The target is a DUF4279 domain-containing protein from Pseudomonadota.

Target sequence: MTNKALVYFALSGNDFEPDEVTRLIGVEPTSIRRKGVPTPVFSFWQFGSEEVVSDIVDIYEMSSALVFRLQAYEAKIANTKKLLKLDAVLQVVLWITADESKSTPAIGFEPEVITFLSNIGASVDIDTYRNVP

Starting minibinder: SDDTYGGRPRLARIEDEQEHINDDGSIIKLDIIVNYYDDGDSLIVVFKIVGRAEDGRSFSTIKTRRIKREDFTDDIVQFAVDELIENIIDYLSQ

None of these binders has been made or tested; all structures and binding effects are predictions.

## Variant 1

Q: Glu86, on the binder's helix, forms a salt bridge with target Arg33. Should we expect Glu86Tyr to leave binding intact, or change it?

A: Predicted binding stays intact, and the starting design remains the current lead. Tyr86 finds no steady partner, so the bridge seems dispensable.

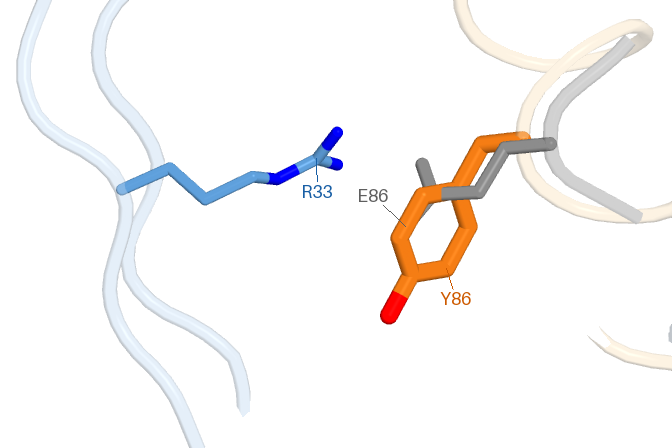
Glu86Tyr beside target Arg33, with the old side chain gray, the new one orange and target residues blue. Here and below, any dashes link polar atoms that lie close in one sampled model; the text goes by what most predictions agree on, which may be fewer bonds.

## Variant 2

Q: Ser60, on the binder's fourth strand, pairs backbone to backbone with target Arg130. Imagine changing only this residue, with Ser60Glu. How would affinity compare?

A: Predicted affinity is higher, and this becomes the current lead. Glu60 keeps the pairing, while its longer, acidic side chain forms a salt bridge with Arg130 and rests against target Val132, which probably explains the gain.

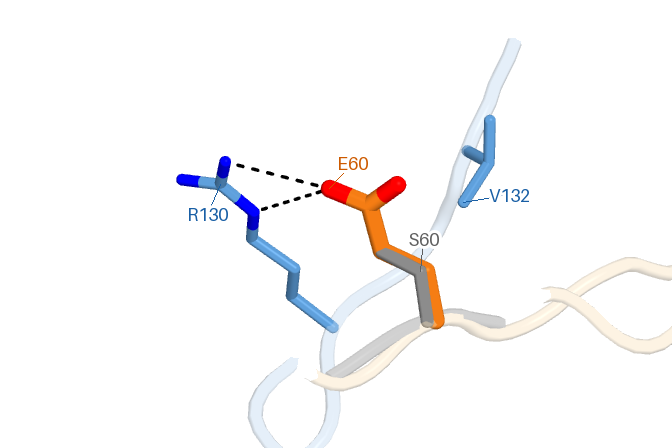
Ser60Glu with target Arg130 and Val132.

## Variant 3

Q: Asn87, on the binder's helix, nestles against target Val93, Trp95 and Tyr129, hydrogen-bonding to Tyr129 and, through its backbone, to Trp95. Does Glu60Ser/Asn87Gln, which also removes the glutamate facing target Arg130, impair binding?

A: Yes, predicted binding is severely impaired. No reliable bound arrangement emerges, so contacts cannot explain the loss. Glutamine may be too long for a snug site, though both replacements could contribute.

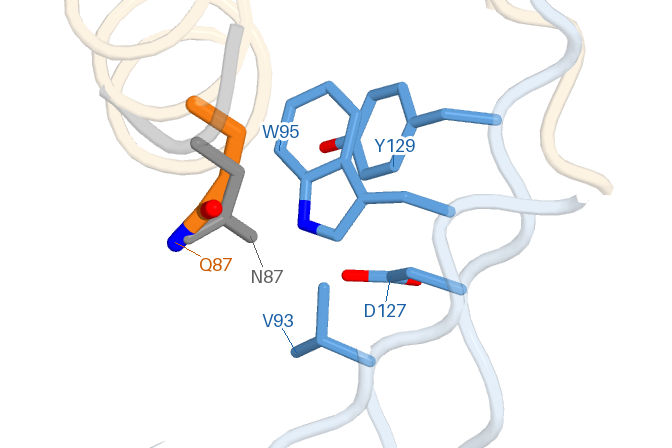
Asn87Gln with target Val93, Trp95, Asp127 and Tyr129.

## Variant 4

Q: Asp90, on the binder's helix, sits near the like charge of target Glu51. Should we expect Asp90Tyr to change binding?

A: Modelled binding is about the same, so Asp90 stays. Tyr90 hydrogen-bonds to Glu51 and lies against both it and target Trp95, but added contacts need not bring a net gain.

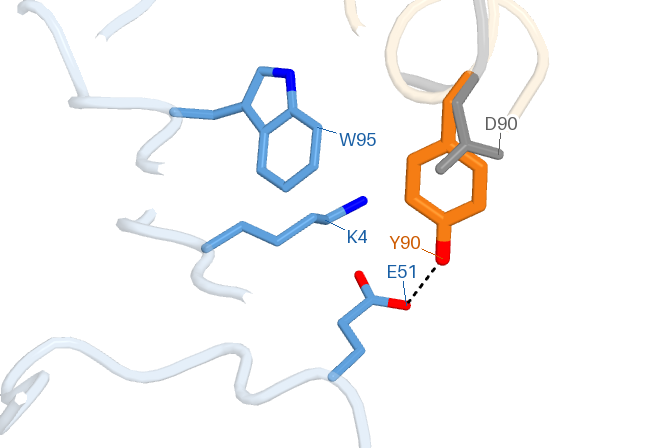
Asp90Tyr with target Lys4, Glu51 and Trp95.

## Variant 5

Q: Val45, on the binder's third strand, has no lasting target contact, while Glu60 engages target Arg130 and Val132. How would affinity compare with Val45Ile/Glu60Ser?

A: It is predicted to be lower, and the current lead stands. Ile45 also finds no partner, and Ser60 retains only the backbone pairing. Losing the glutamate is the likely cause, given its earlier benefit.

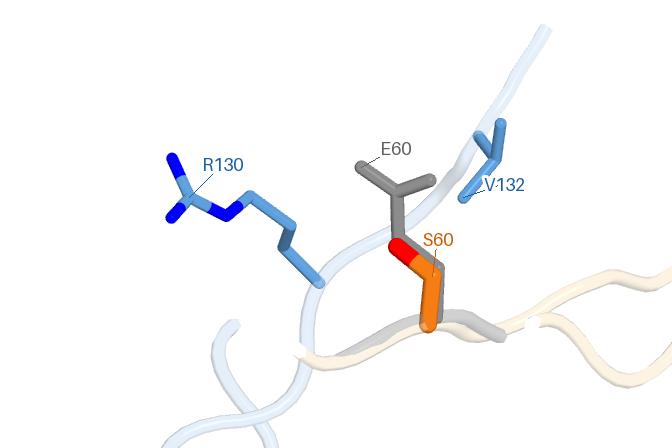
Glu60Ser with target Arg130 and Val132.

## Variant 6

Q: Binder Asn87 places a polar amide among target Val93, Trp95 and Tyr129. Does Asn87Leu impair binding?

A: Yes, the predicted loss is large, with no dependable placement on the target, so Asn87 stays. Leucine is similar in size but cannot make the amide's hydrogen bonds, suggesting that this site needs more than hydrophobic bulk.

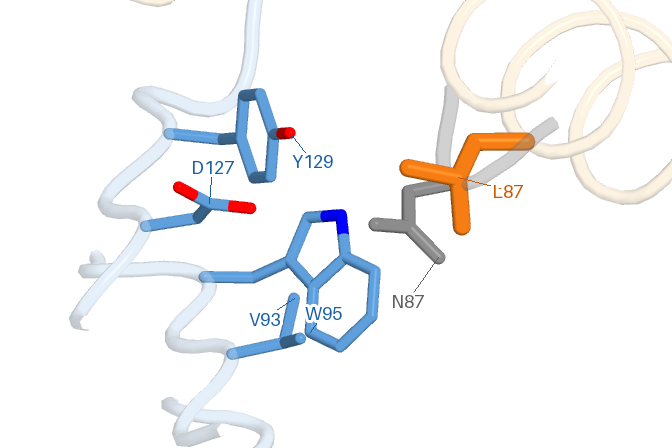
Asn87Leu with target Val93, Trp95, Asp127 and Tyr129.

## Variant 7

Q: Thr61, on the binder's fourth strand, hydrogen-bonds to the target's Thr128 backbone and touches its Tyr129; binder Asp90 lies near target Glu51. Should we expect Thr61Val/Asp90Trp to leave binding intact?

A: Predicted binding changes for the worse, and neither replacement is kept. Val61 still touches Tyr129 but loses the hydrogen bond. Trp90 leans on target Glu51 and Trp95, and new contacts appear at both ends of the target chain. This pair alone cannot tell us which replacement is costly.

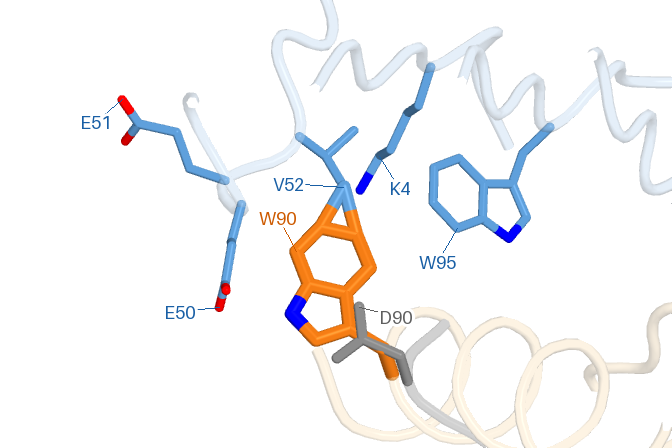
Asp90Trp with target Lys4, Glu50, Glu51, Val52 and Trp95.

## Variant 8

Q: Ser58, on the binder's fourth strand, hydrogen-bonds to the backbone of target Val132. Phe79, on its helix, meets target Phe42 and Phe44. Imagine the current lead with Ser58Ala/Phe79Ala: how would affinity compare?

A: Computed affinity is higher, and both replacements carry forward. Ala58 sits against Val132 and pairs with its backbone, perhaps improving the fit of the strand. Ala79 retains contact with Phe42. Meanwhile, binder Glu83 leaves target Arg33, hydrogen-bonds to target Tyr8 and approaches target Asp127.

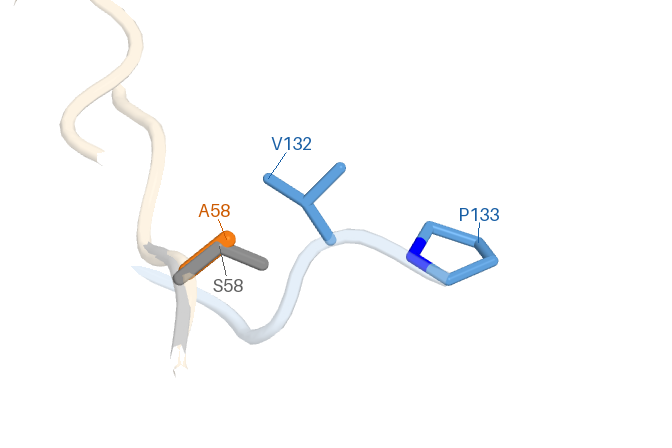
Ser58Ala with target Val132 and Pro133.

## Variant 9

Q: Binder Ala58 now touches target Val132 and pairs with its backbone. Does Ala58Ser impair binding?

A: Yes, modelled binding weakens, so Ala58 stays. Ser58 only grazes target Arg130, Asn131 and Val132. This isolates a benefit of alanine here, plausibly because its methyl group suits the nonpolar valine.

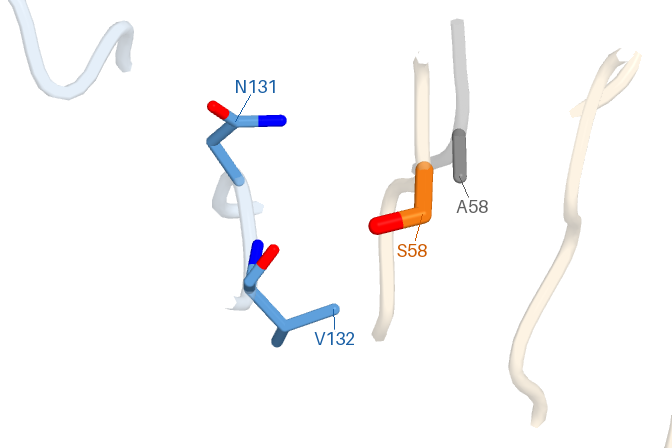
Ala58Ser with target Asn131 and Val132.

## Variant 10

Q: Ile62, on the binder's fourth strand, brushes target Arg130. Glu83, on its helix, hydrogen-bonds to target Tyr8 near the target's acidic Asp127. Should we expect Ile62Arg/Glu83Arg to change binding?

A: Yes, for the better in the prediction, making this the current lead. Arg62 only skims target Thr128, but Arg83 forms salt bridges with target Asp125 and Asp127. Binder Lys63 also gains a hydrogen bond to the target's Ile126 backbone. Turning repulsion into attraction may help, though the replacements are not separated here.

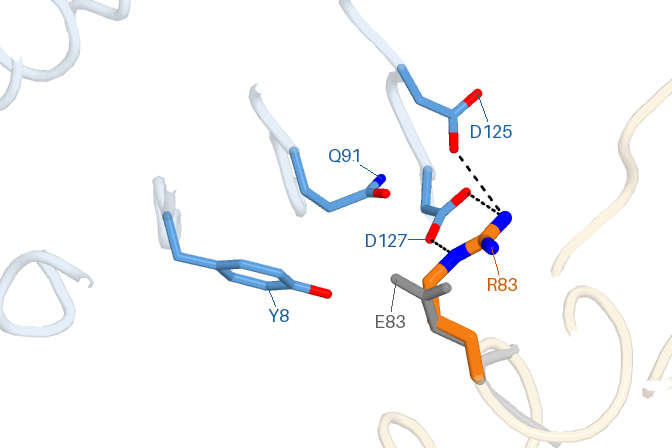
Glu83Arg with target Tyr8, Gln91, Asp125 and Asp127.

## Variant 11

Q: Binder Arg83 bridges to target Asp125 and Asp127. Suppose Arg83Ala is the only difference from the current lead. How would affinity compare?

A: Predicted affinity is lower, and Arg83 stays. Ala83 loses the bridges and scarcely reaches target Tyr129. Since binder Arg62 is still present, Arg83 matters in its own right, probably through its charge.

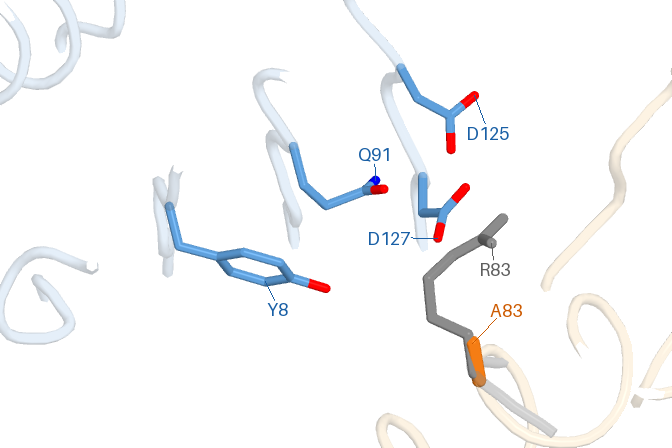
Arg83Ala with target Tyr8, Gln91, Asp125 and Asp127.

## Variant 12

Q: Phe59, on the binder's fourth strand, lies against target Met1, Trp95, Arg130 and Asn131. Does Phe59Leu impair binding?

A: No, it improves predicted binding and joins the current lead. Leu59 trades Met1 and Trp95 for target Tyr129, and the backbone of binder Asn87 regains its hydrogen bond to Trp95. The smaller side chain may let strand and helix settle better together.

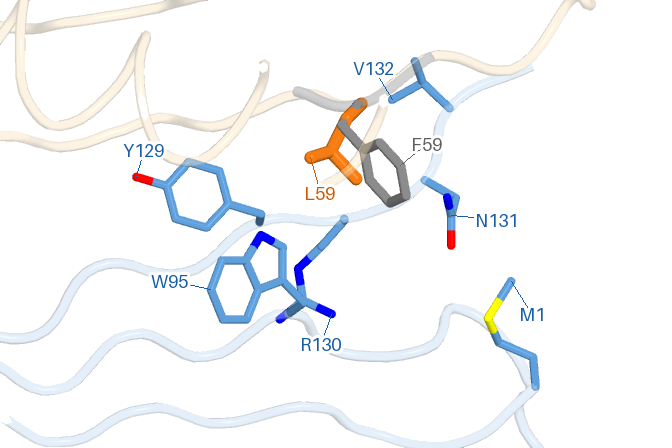
Phe59Leu with target Met1, Trp95, Tyr129, Arg130 and Asn131.

## Variant 13

Q: Lys63, on the binder's fourth strand, forms salt bridges with target Asp125 and Asp127 and hydrogen-bonds to the intervening Ile126 backbone. Should we expect Lys63Ala to leave binding intact?

A: Computed binding changes for the worse, so Lys63 stays. Ala63 makes no sustained contact. Binder Arg83 apparently cannot satisfy this acidic patch alone.

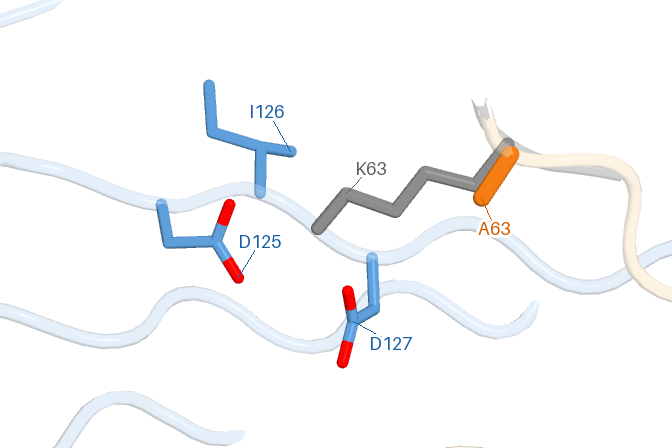
Lys63Ala with target Asp125, Ile126 and Asp127.

## Variant 14

Q: Binder Thr61 still hydrogen-bonds to the target's Thr128 backbone and touches its Tyr129. Imagine Thr61Val by itself. How would affinity compare?

A: Predicted affinity is comparable, and the current lead is unchanged. The similarly shaped valine keeps the Tyr129 contact without the hydrogen bond. This points toward Asp90Trp as the liability in variant 7, although the surrounding design has since changed.

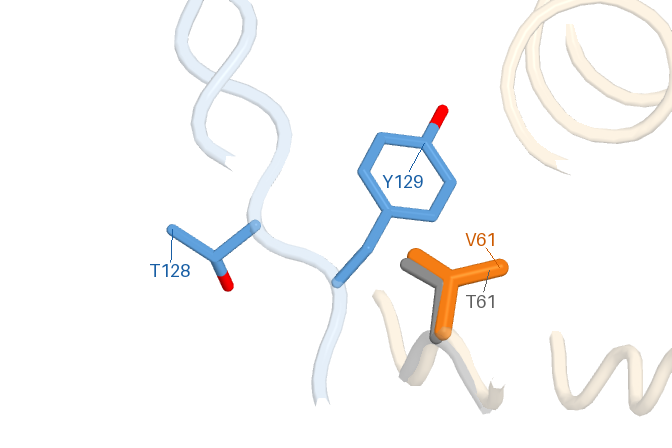
Thr61Val with target Thr128 and Tyr129.

## Variant 15

Q: Binder Leu59 contacts target Tyr129, Arg130 and Asn131, and binder Ala79 touches target Phe42. Does Leu59Ile/Ala79Ser impair binding?

A: No, modelled binding is left intact, though neither replacement is adopted. Both new residues keep the same partners, probably because their sizes change little.

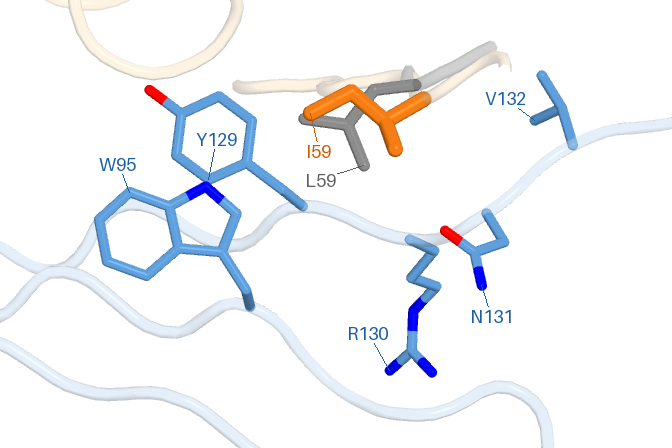
Leu59Ile with target Trp95, Tyr129, Arg130, Asn131 and Val132.

## Variant 16

Q: On the binder's helix, Ala79 meets target Phe42, and Asn87 sits among target Val93, Trp95 and Tyr129. Should we expect Ala79Arg/Asn87Asp to change binding?

A: Yes, predicted binding is far worse, and the current lead stands. Arg79 keeps the Phe42 contact and hydrogen-bonds to target Ser12. Asp87 retains its hydrogen bonds but no longer rests on Trp95, and it brings negative charge near target Asp127. Repulsion there is a plausible cause, though Arg79 may contribute.

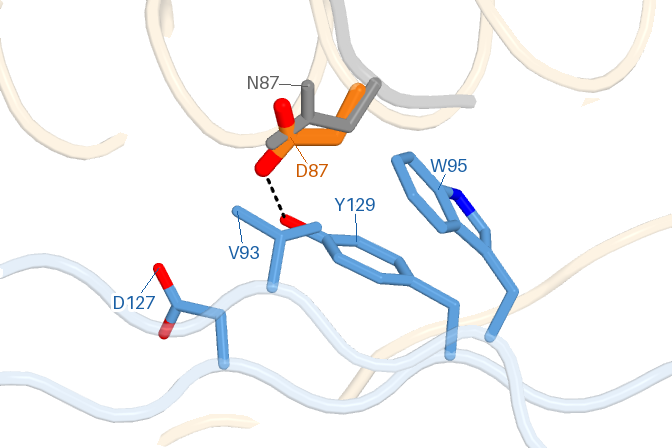
Asn87Asp with target Val93, Trp95, Asp127 and Tyr129.

## What this target wants

The best design is variant 12, carrying Ser58Ala/Phe59Leu/Ser60Glu/Ile62Arg/Phe79Ala/Glu83Arg. Its predicted binding is far better than the starting design's.

Final sequence: SDDTYGGRPRLARIEDEQEHINDDGSIIKLDIIVNYYDDGDSLIVVFKIVGRAEDGRALETRKTRRIKREDFTDDIVQAAVDRLIENIIDYLSQ

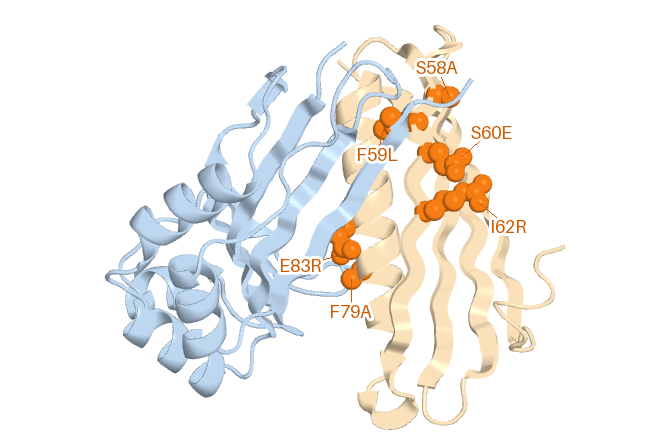
The final complex, with the target pale blue, the binder pale orange and side chains that differ from the start as orange spheres.

The predictions favor a binder strand paired with the target's backbone at Arg130 and Val132. Along that strand, they prefer alanine to serine at 58, leucine to phenylalanine at 59 (isoleucine also appears acceptable), and glutamate to serine at 60. In the final model, Glu60 keeps its backbone pairing and Val132 contact, though not its salt bridge.

They also favor long, positive side chains at binder positions 63 and 83, facing target Asp125 and Asp127, and asparagine at 87, against target Val93, Trp95 and Tyr129. A small residue suffices at binder position 79, while valine at 61 and tyrosine at 86 or 90 make little difference.

The predictions argue against stripping the charge from binder positions 63 or 83 and, less certainly, against tryptophan at 90. Above all, they favor leaving Asn87 alone: every variant with a longer, nonpolar or acidic residue there is predicted to bind far worse, although only leucine is tried by itself.